Fitting a nanobody to a halobacterial HTH domain protein

A surface that mixes charged and greasy side chains poses an awkward problem: a binder must cover the hydrophobic parts without leaving buried charges short of partners. The target here, a helix-turn-helix (HTH) domain protein from Halobacteria, presented such a site, with acidic and aromatic residues along a helix and valine, isoleucine and histidine in a nearby loop.

The target sequence was: MSAELHRNDPTRTTQRDTATPGDCEAVLAALEDPDCRALLEATTDEALTAQELTERCDIPRSTTYRKVEQLTDAGLLEERVRISTNGKHASEYRRTFDDVTISLCESEGVTVGISRATASPATGD

The starting nanobody was: EVQLVESGGGVVQPGGSLRLSCAASGSLSSFRKLYWYRQAAGIERELIATIISSGDTAYVDSVKGRFTISRDNSENTMYLQMNSLRAEDTGLYYCAASPRPDAEPDLYWGQGTLVTVSS

Predicted starting complex, target first:
């Protein structure tokens, strides 16, 4: 379970990050892409391997690998590595966020806020 | 083409320690996954440890707690610290690297360094 931070009421606490313009384009491009959205939806509550994502999302294998790399580089997926008892290895991918907020900010134009609700108040990053 | 060169193998008594090094001719930081494999006589090469670009690591159960994979990007070198060595750890040790997150990528391989654990 996630660690807890005490910044808010007893209700859920969200942590919001604001992306720079370049990062904003990466996030918006990902959300515009149907394959990327399917990958993000599939990894909401569980970590899945690229093989599992390929099968579950019905996305070609080479495309899945390319887009999980894209999403991981954009900070939208978290990659963790495991080695199974039979000696095979695989990376698992999990979505890093709960909500995305798109805002027009006078000083920065279009910005993207990324929020993650924790099981308890105010968990960092 | 990237070349990987292992070093640090040798003969050691049971319970001893060795540190293996894997030097890369190119930038090690460009690889998303780095690996140590080993091959005992008559057995297929097996993955024993991996480290990814985020720093997350994984080990097979037989080495967990005894071996530690690490990387030093400033020295362009990956390491395997092997403690509490056993006769079963005898074999050729290979480093390997992948630039992609693909679970079945073409890997860049070193030539291997021999570790012998015997009294």
């Amino acid at each position: 379970m996630s660690a807890e931070l005490h910044r808010n009421d007893p209700t859920r606490t969200t942590q919001r990050d604001t992306a720079t313009p370049g990062d904003c384009e990466a996030v918006l491009a990902a959300l515009e892409d149907p394959d990327c959205r399917a990958l993000l939806e599939a990894t909401t509550d569980e970590a899945l391997t690229a093989q599992e994502l390929t099968e579950r999302c019905d996305i070609p294998r080479s495309t899945t690998y390319r887009k999980v790399e894209q999403l991981t580089d954009a900070g939208l997926l978290e990659e963790r590595v495991r080695i199974s008892t039979n000696g095979k290895h695989a990376s698992e991918y999990r979505r890093t966020f709960d909500d995305v907020t798109i805002s027009l900010c006078e000083s920065e134009g279009v910005t993207v806020g990324i929020s993650r609700a924790t099981a308890s108040p105010a968990t960092g990053d | 083409e990237v070349q990987l060169v292992e070093s640090g193998g040798g003969v050691v008594q049971p319970g001893g320690s060795l540190r293996l090094s894997c030097a890369a001719s190119g930038s090690l930081s460009s690889f998303r996954k780095l690996y140590w494999y080993r091959q005992a006589a008559g057995i297929e090469r097996e993955l024993i440890a991996t480290i990814i670009s985020s720093g997350d690591t994984a080990y097979v159960d037989s080495v967990k707690g005894r071996f530690t994979i690490s990387r030093d990007n400033s020295e362009n070198t990956m390491y395997l610290q092997m403690n509490s060595l056993r006769a079963e750890d005898t074999g050729l040790y290979y480093c390997a690297a992948s630039p992609r997150p693909d679970a079945e990528p073409d890997l860049y391989w070193g030539q291997g360094t021999l570790v012998t654990v015997s009294s």

Every structure described here, and every gain, loss or lack of change, was computed rather than measured. Residues are numbered sequentially along each chain, not by an antibody scheme.

At the start, the binder's CDR1 paired R32 with the target's E69 and D73, and hydrogen-bonded through K33 and Y35 to target S91 and H89, respectively. CDR2 lay along the target's E79 to I83 stretch, helped by framework residues L47 and V60. CDR3 faced the helical target residues R61, Y65 and E69.

Trial 1 made A58W in CDR2, and computed binding went down. The alanine had rested against the target's V81 and I83, and with tryptophan the nanobody could no longer be placed with confidence. Both side chains are hydrophobic, so size was the likelier problem.

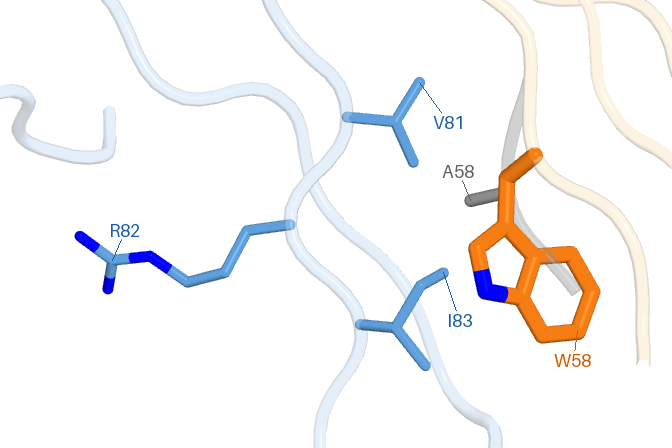
A58W near target V81, R82 and I83, with the old side chain in gray, the new one in orange and target residues in blue. Each close-up shows one of several predicted models, with close polar atoms joined by dashes; a bond that most other predictions lack is treated as absent in the text.

In trial 2, the CDR2 mutation S54Y was predicted to weaken binding. The serine had only grazed the target's E79. A large ring may have been hard to accommodate at this edge, but the variant gave no reliable structure to show why it suffered.

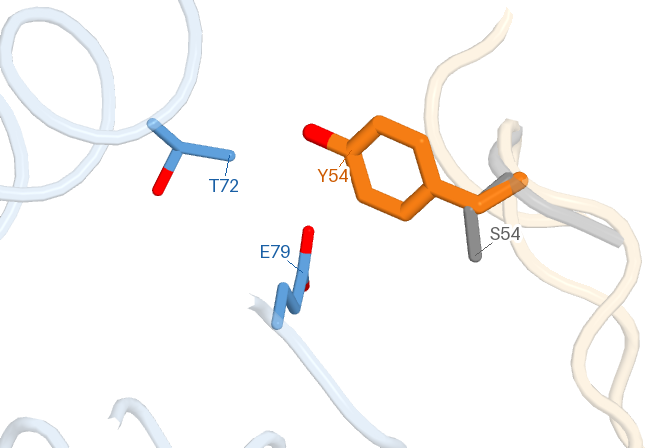
S54Y laid onto the earlier design's pose, with target T72 and E79.

Trial 3, R32N in CDR1, was predicted to diminish binding. Arginine had lain against the target's E69 and formed salt bridges with E69 and D73. Asparagine is shorter and uncharged, so it probably could not replace those pairings, and the binding arrangement became uncertain.

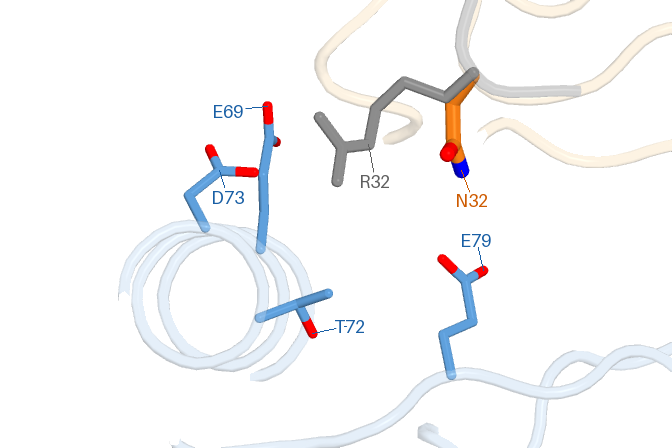
R32N laid onto the earlier design's pose, with target E69, T72, D73 and E79.

Trial 4 introduced D56Y in CDR2, and computed binding held about level. Tyrosine kept aspartate's packing against target R80 and its hydrogen bond to the V81 backbone, and added packing against V81. Elsewhere, binder Y37 replaced Y35 in hydrogen-bonding to target H89, while binder R32 lost its hold on E69. Gains and losses may have cancelled, and the mutation was not kept.

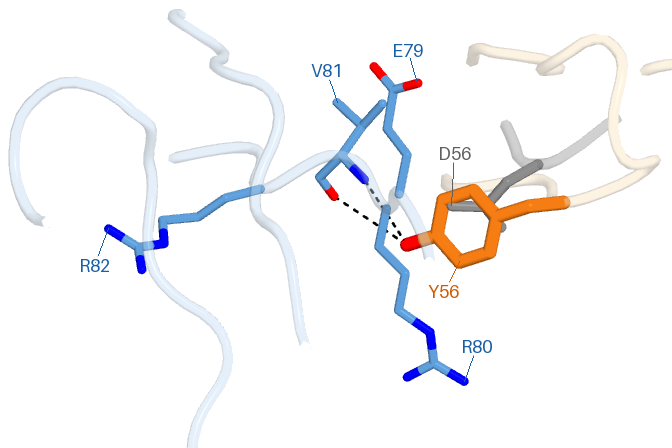
D56Y beside target E79, R80, V81 and R82.

With R32K in trial 5, computed binding went down. Lysine preserved the positive charge, yet no dependable pose emerged. Charge alone therefore seemed insufficient: arginine's longer reach and broad guanidinium group may be what let it span the target's E69 and D73.

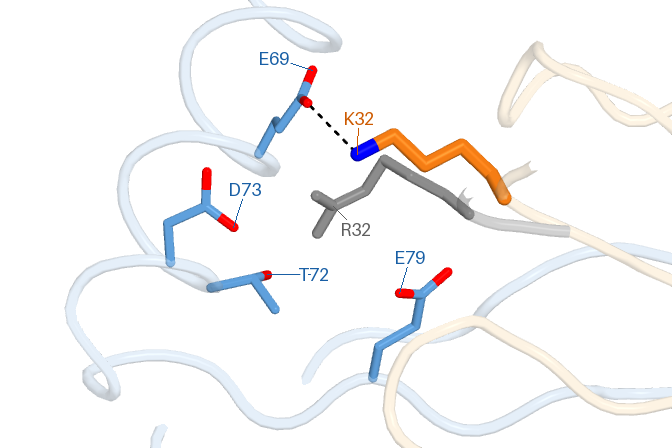
R32K with target E69, T72, D73 and E79.

Trial 6 tested R32S, which was predicted to weaken binding. Serine offers neither the length nor the charge that had engaged the target's acidic pair, and the complex was left poorly defined. The starting nanobody remained the best design so far.

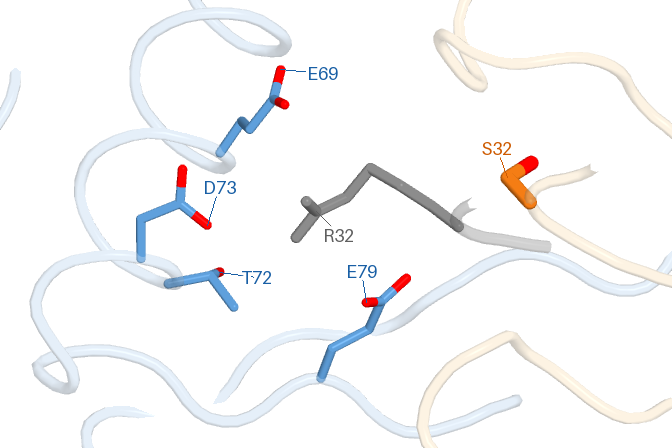
R32S with target E69, T72, D73 and E79.

Trial 7 placed P101M in CDR3 and was predicted to boost binding. Proline had packed only against the target's E69, whereas methionine also reached V68, T72 and Y93. Its long, flexible, nonpolar side chain apparently covered a patch between helix and strand that proline could not. Although binder D102 lost its packing against target Y65, this became the best design so far.

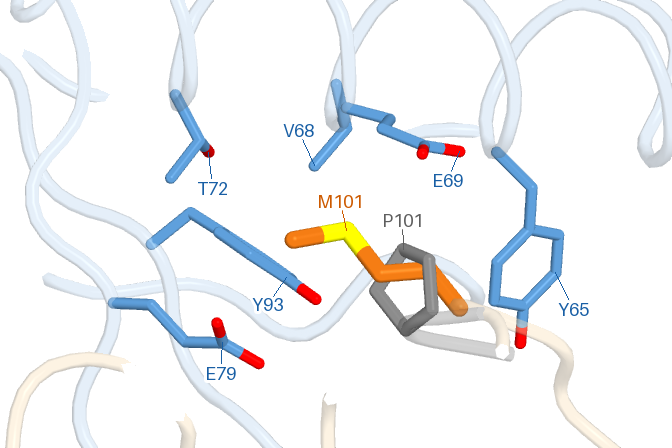
P101M among target Y65, V68, E69, T72, E79 and Y93.

On that background, trial 8 made E104Y in CDR3, and computed binding went down. The glutamate had formed a salt bridge with target R61 in the starting design but by now had no consistent partner. The variant could not be positioned reliably, and the contacts did not explain the loss.

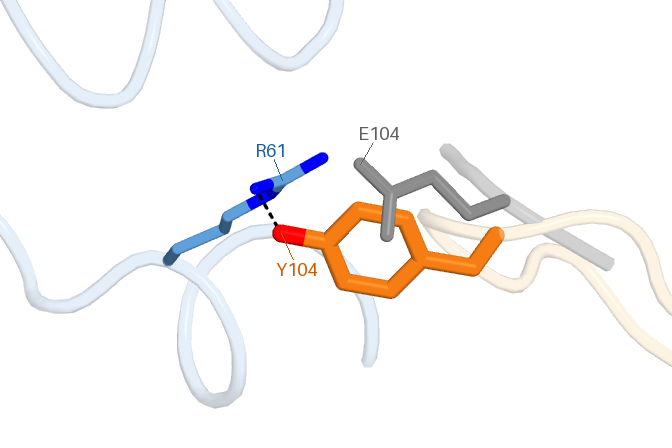
E104Y with target R61.

Trial 9, T50H in CDR2, was predicted to weaken binding sharply. Threonine had nestled against the target's V81 and I83, and no convincing complex formed with histidine. A larger, polar ring probably fitted badly against these branched hydrophobic side chains.

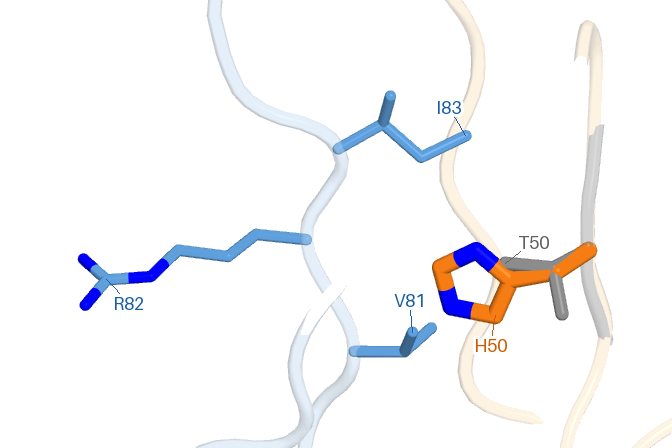
T50H laid onto the earlier design's pose, with target V81, R82 and I83.

Trial 10 repeated A58W, now alongside M101, and computed binding went down steeply. Alanine had been touching target V81, R82 and I83, and tryptophan again left the pose unresolved. The improvement in CDR3 had evidently done nothing to make this position tolerate bulk.

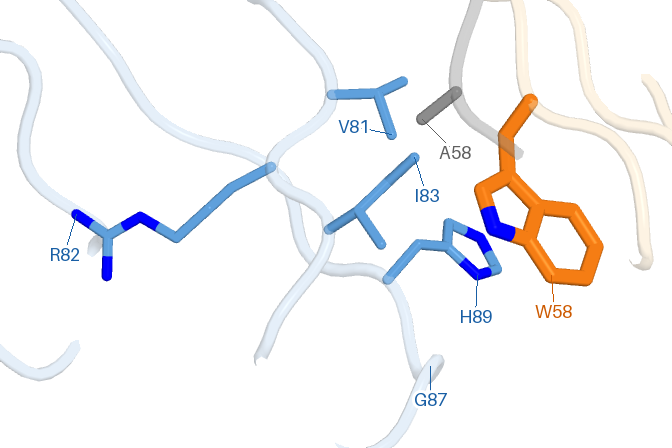
A58W with target V81, R82, I83, G87 and H89.

In trial 11, the CDR3 mutation D102Y was predicted to diminish binding. Aspartate had only brushed the target's Y65, whereas tyrosine packed against it, so the contacts alone did not account for the result. Removing a negative charge near target R61, its salt-bridge partner at the start, was one possible cost.

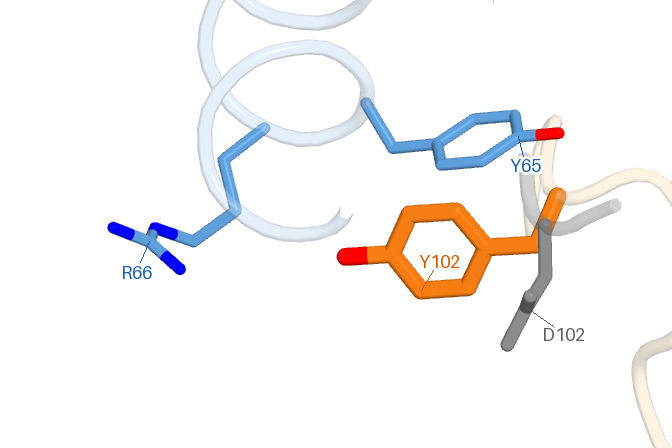
D102Y beside target Y65 and R66.

Trial 12 returned to D56Y, which left computed binding essentially unchanged. Tyrosine again added packing against target V81 and kept the backbone hydrogen bond. Binder K33 and M101 gained contacts with target E79, and binder V60 with T85, but the links from binder R32 to E69 and the hydrogen bond from Y35 to H89 were lost. It looked like another even trade, and aspartate stayed.

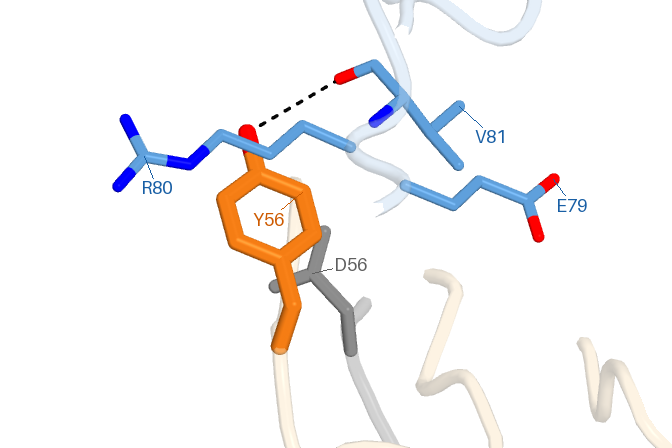
D56Y beside target E79, R80 and V81.

Trial 13 made A103P in CDR3, a mutation predicted to strengthen binding. Proline packed against the target's Y65 as alanine had, and the contact changes lay elsewhere. Binder K33 and R100 gained salt bridges to target E79 and E69, respectively, and M101 reached E79, while Y35 lost its hydrogen bond to target H89. Proline restricts the backbone, so it may have held the loop in a favorable shape. It joined M101 in the best design so far.

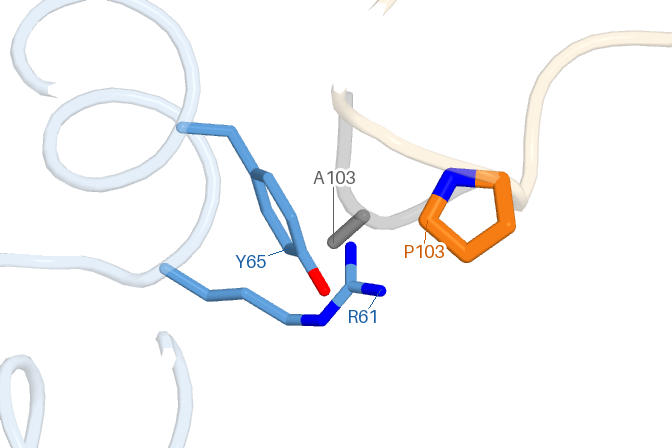
A103P, with the old binder laid onto the new pose, near target R61 and Y65.

With K33Y in CDR1 in trial 14, computed binding went up. Lysine had made a salt bridge to target E79 and a hydrogen bond to S91. Tyrosine instead hydrogen-bonded to E79 and packed against both E79 and H89, suggesting that a ring with a polar tip suited this spot better than a flexible charge.

Around it, binder Y35 regained its hydrogen bond to H89, L47 met target K88, and P103 met target R61. The salt bridges from binder R100 to E69 and from D102 to R61 disappeared, as did the contact between M101 and E79. The mutation was carried forward.

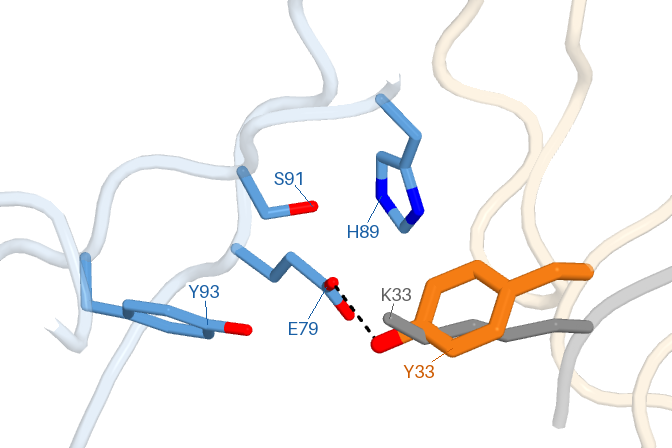
K33Y among target E79, H89, S91 and Y93.

Trial 15, I52R in CDR2, was predicted to diminish binding greatly. Isoleucine had lain against the target's E79 and V81. Arginine could in principle pair with that glutamate, but no trustworthy pose was found. The position probably depended on compact nonpolar packing that a long, charged side chain could not supply.

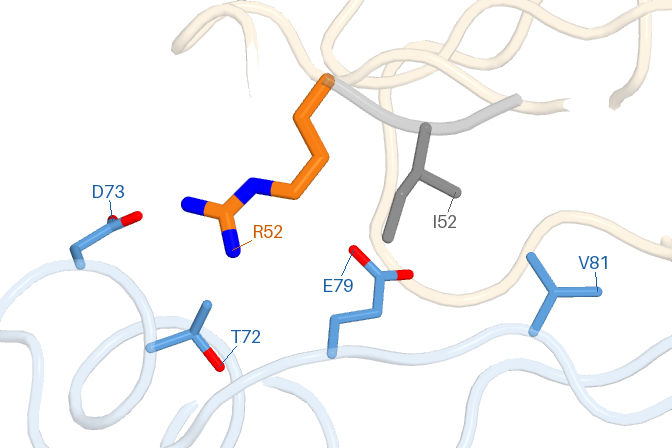
I52R with target T72, D73, E79 and V81.

Trial 16 tried A58F, and computed binding went down. Phenylalanine still touched target V81 and I83 but no longer R82. Binder L47 also came away from target I83 and K88, and binder T50 from V81. The ring seemed to wedge its neighbors off the loop, consistent with the size problem inferred for tryptophan.

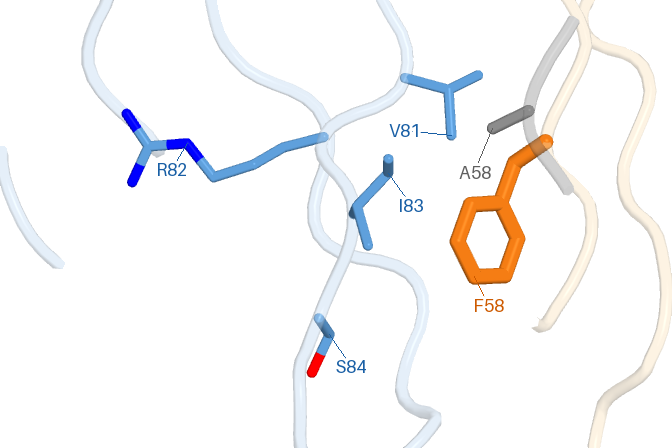
A58F beside target V81, R82, I83 and S84.

In trial 17, Y35T in CDR1 was predicted to weaken binding. Threonine still touched the target's H89 but lacked tyrosine's hydrogen bond to it. Binder Y33 left target E79 for S91, binder R32 gained a salt bridge to E79 while losing its packing against E69, and binder I52 picked up target R80. The longer tyrosine may have helped keep CDR1 aligned, and it was retained.

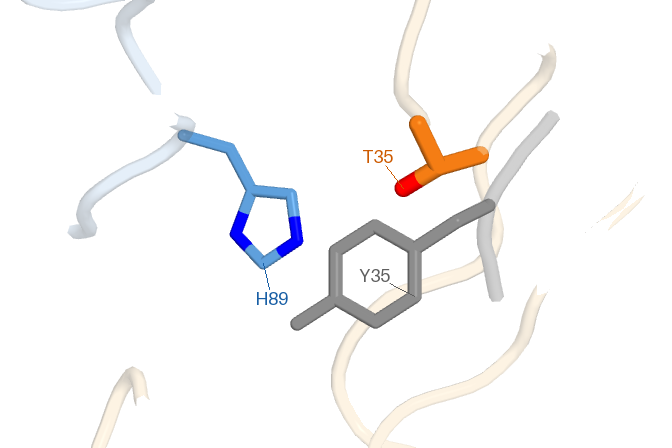
Y35T beside target H89.

The best design overall came from trial 14 and combined P101M, A103P and K33Y. It had a confidently modelled interface and was predicted to bind far better than the starting nanobody.

Its sequence was: EVQLVESGGGVVQPGGSLRLSCAASGSLSSFRYLYWYRQAAGIERELIATIISSGDTAYVDSVKGRFTISRDNSENTMYLQMNSLRAEDTGLYYCAASPRMDPEPDLYWGQGTLVTVSS

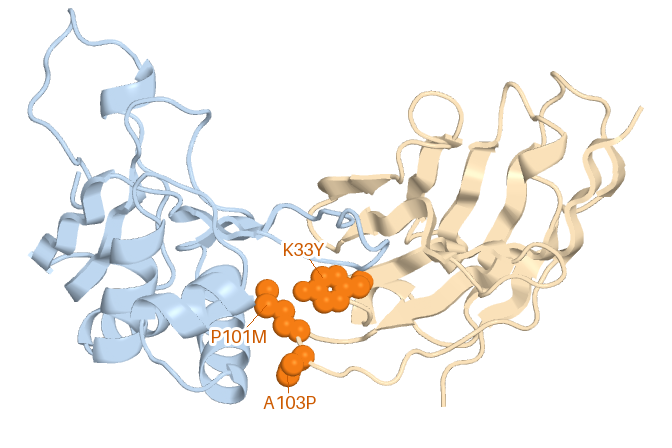
The whole final complex, with the target in pale blue, the binder in pale orange and side chains that differ from the start as orange spheres.

Along the target's helix, the predictions favored arginine at binder position 32 to engage E69 and D73, a long nonpolar methionine at 101 to cover V68, T72 and neighboring Y93, and proline at 103 against R61 and Y65. They also favored tyrosines at binder positions 33 and 35, combining packing with hydrogen bonds to target E79 and H89. Around the target's V81 and I83, they preferred compact, uncharged side chains, namely the binder's T50, I52 and A58, with the untested L47 and V60 alongside. Binder position 56 accepted either aspartate or tyrosine.

The predictions argued against bulky rings at binder positions 50 and 58, arginine at 52, shorter residues at 32 or 35, and tyrosine at 54, 102 or 104. Overall, they favored a binder that stayed compact against the hydrophobic loop, kept its arginine on the acidic pair, and reached into the patch between helix and strand.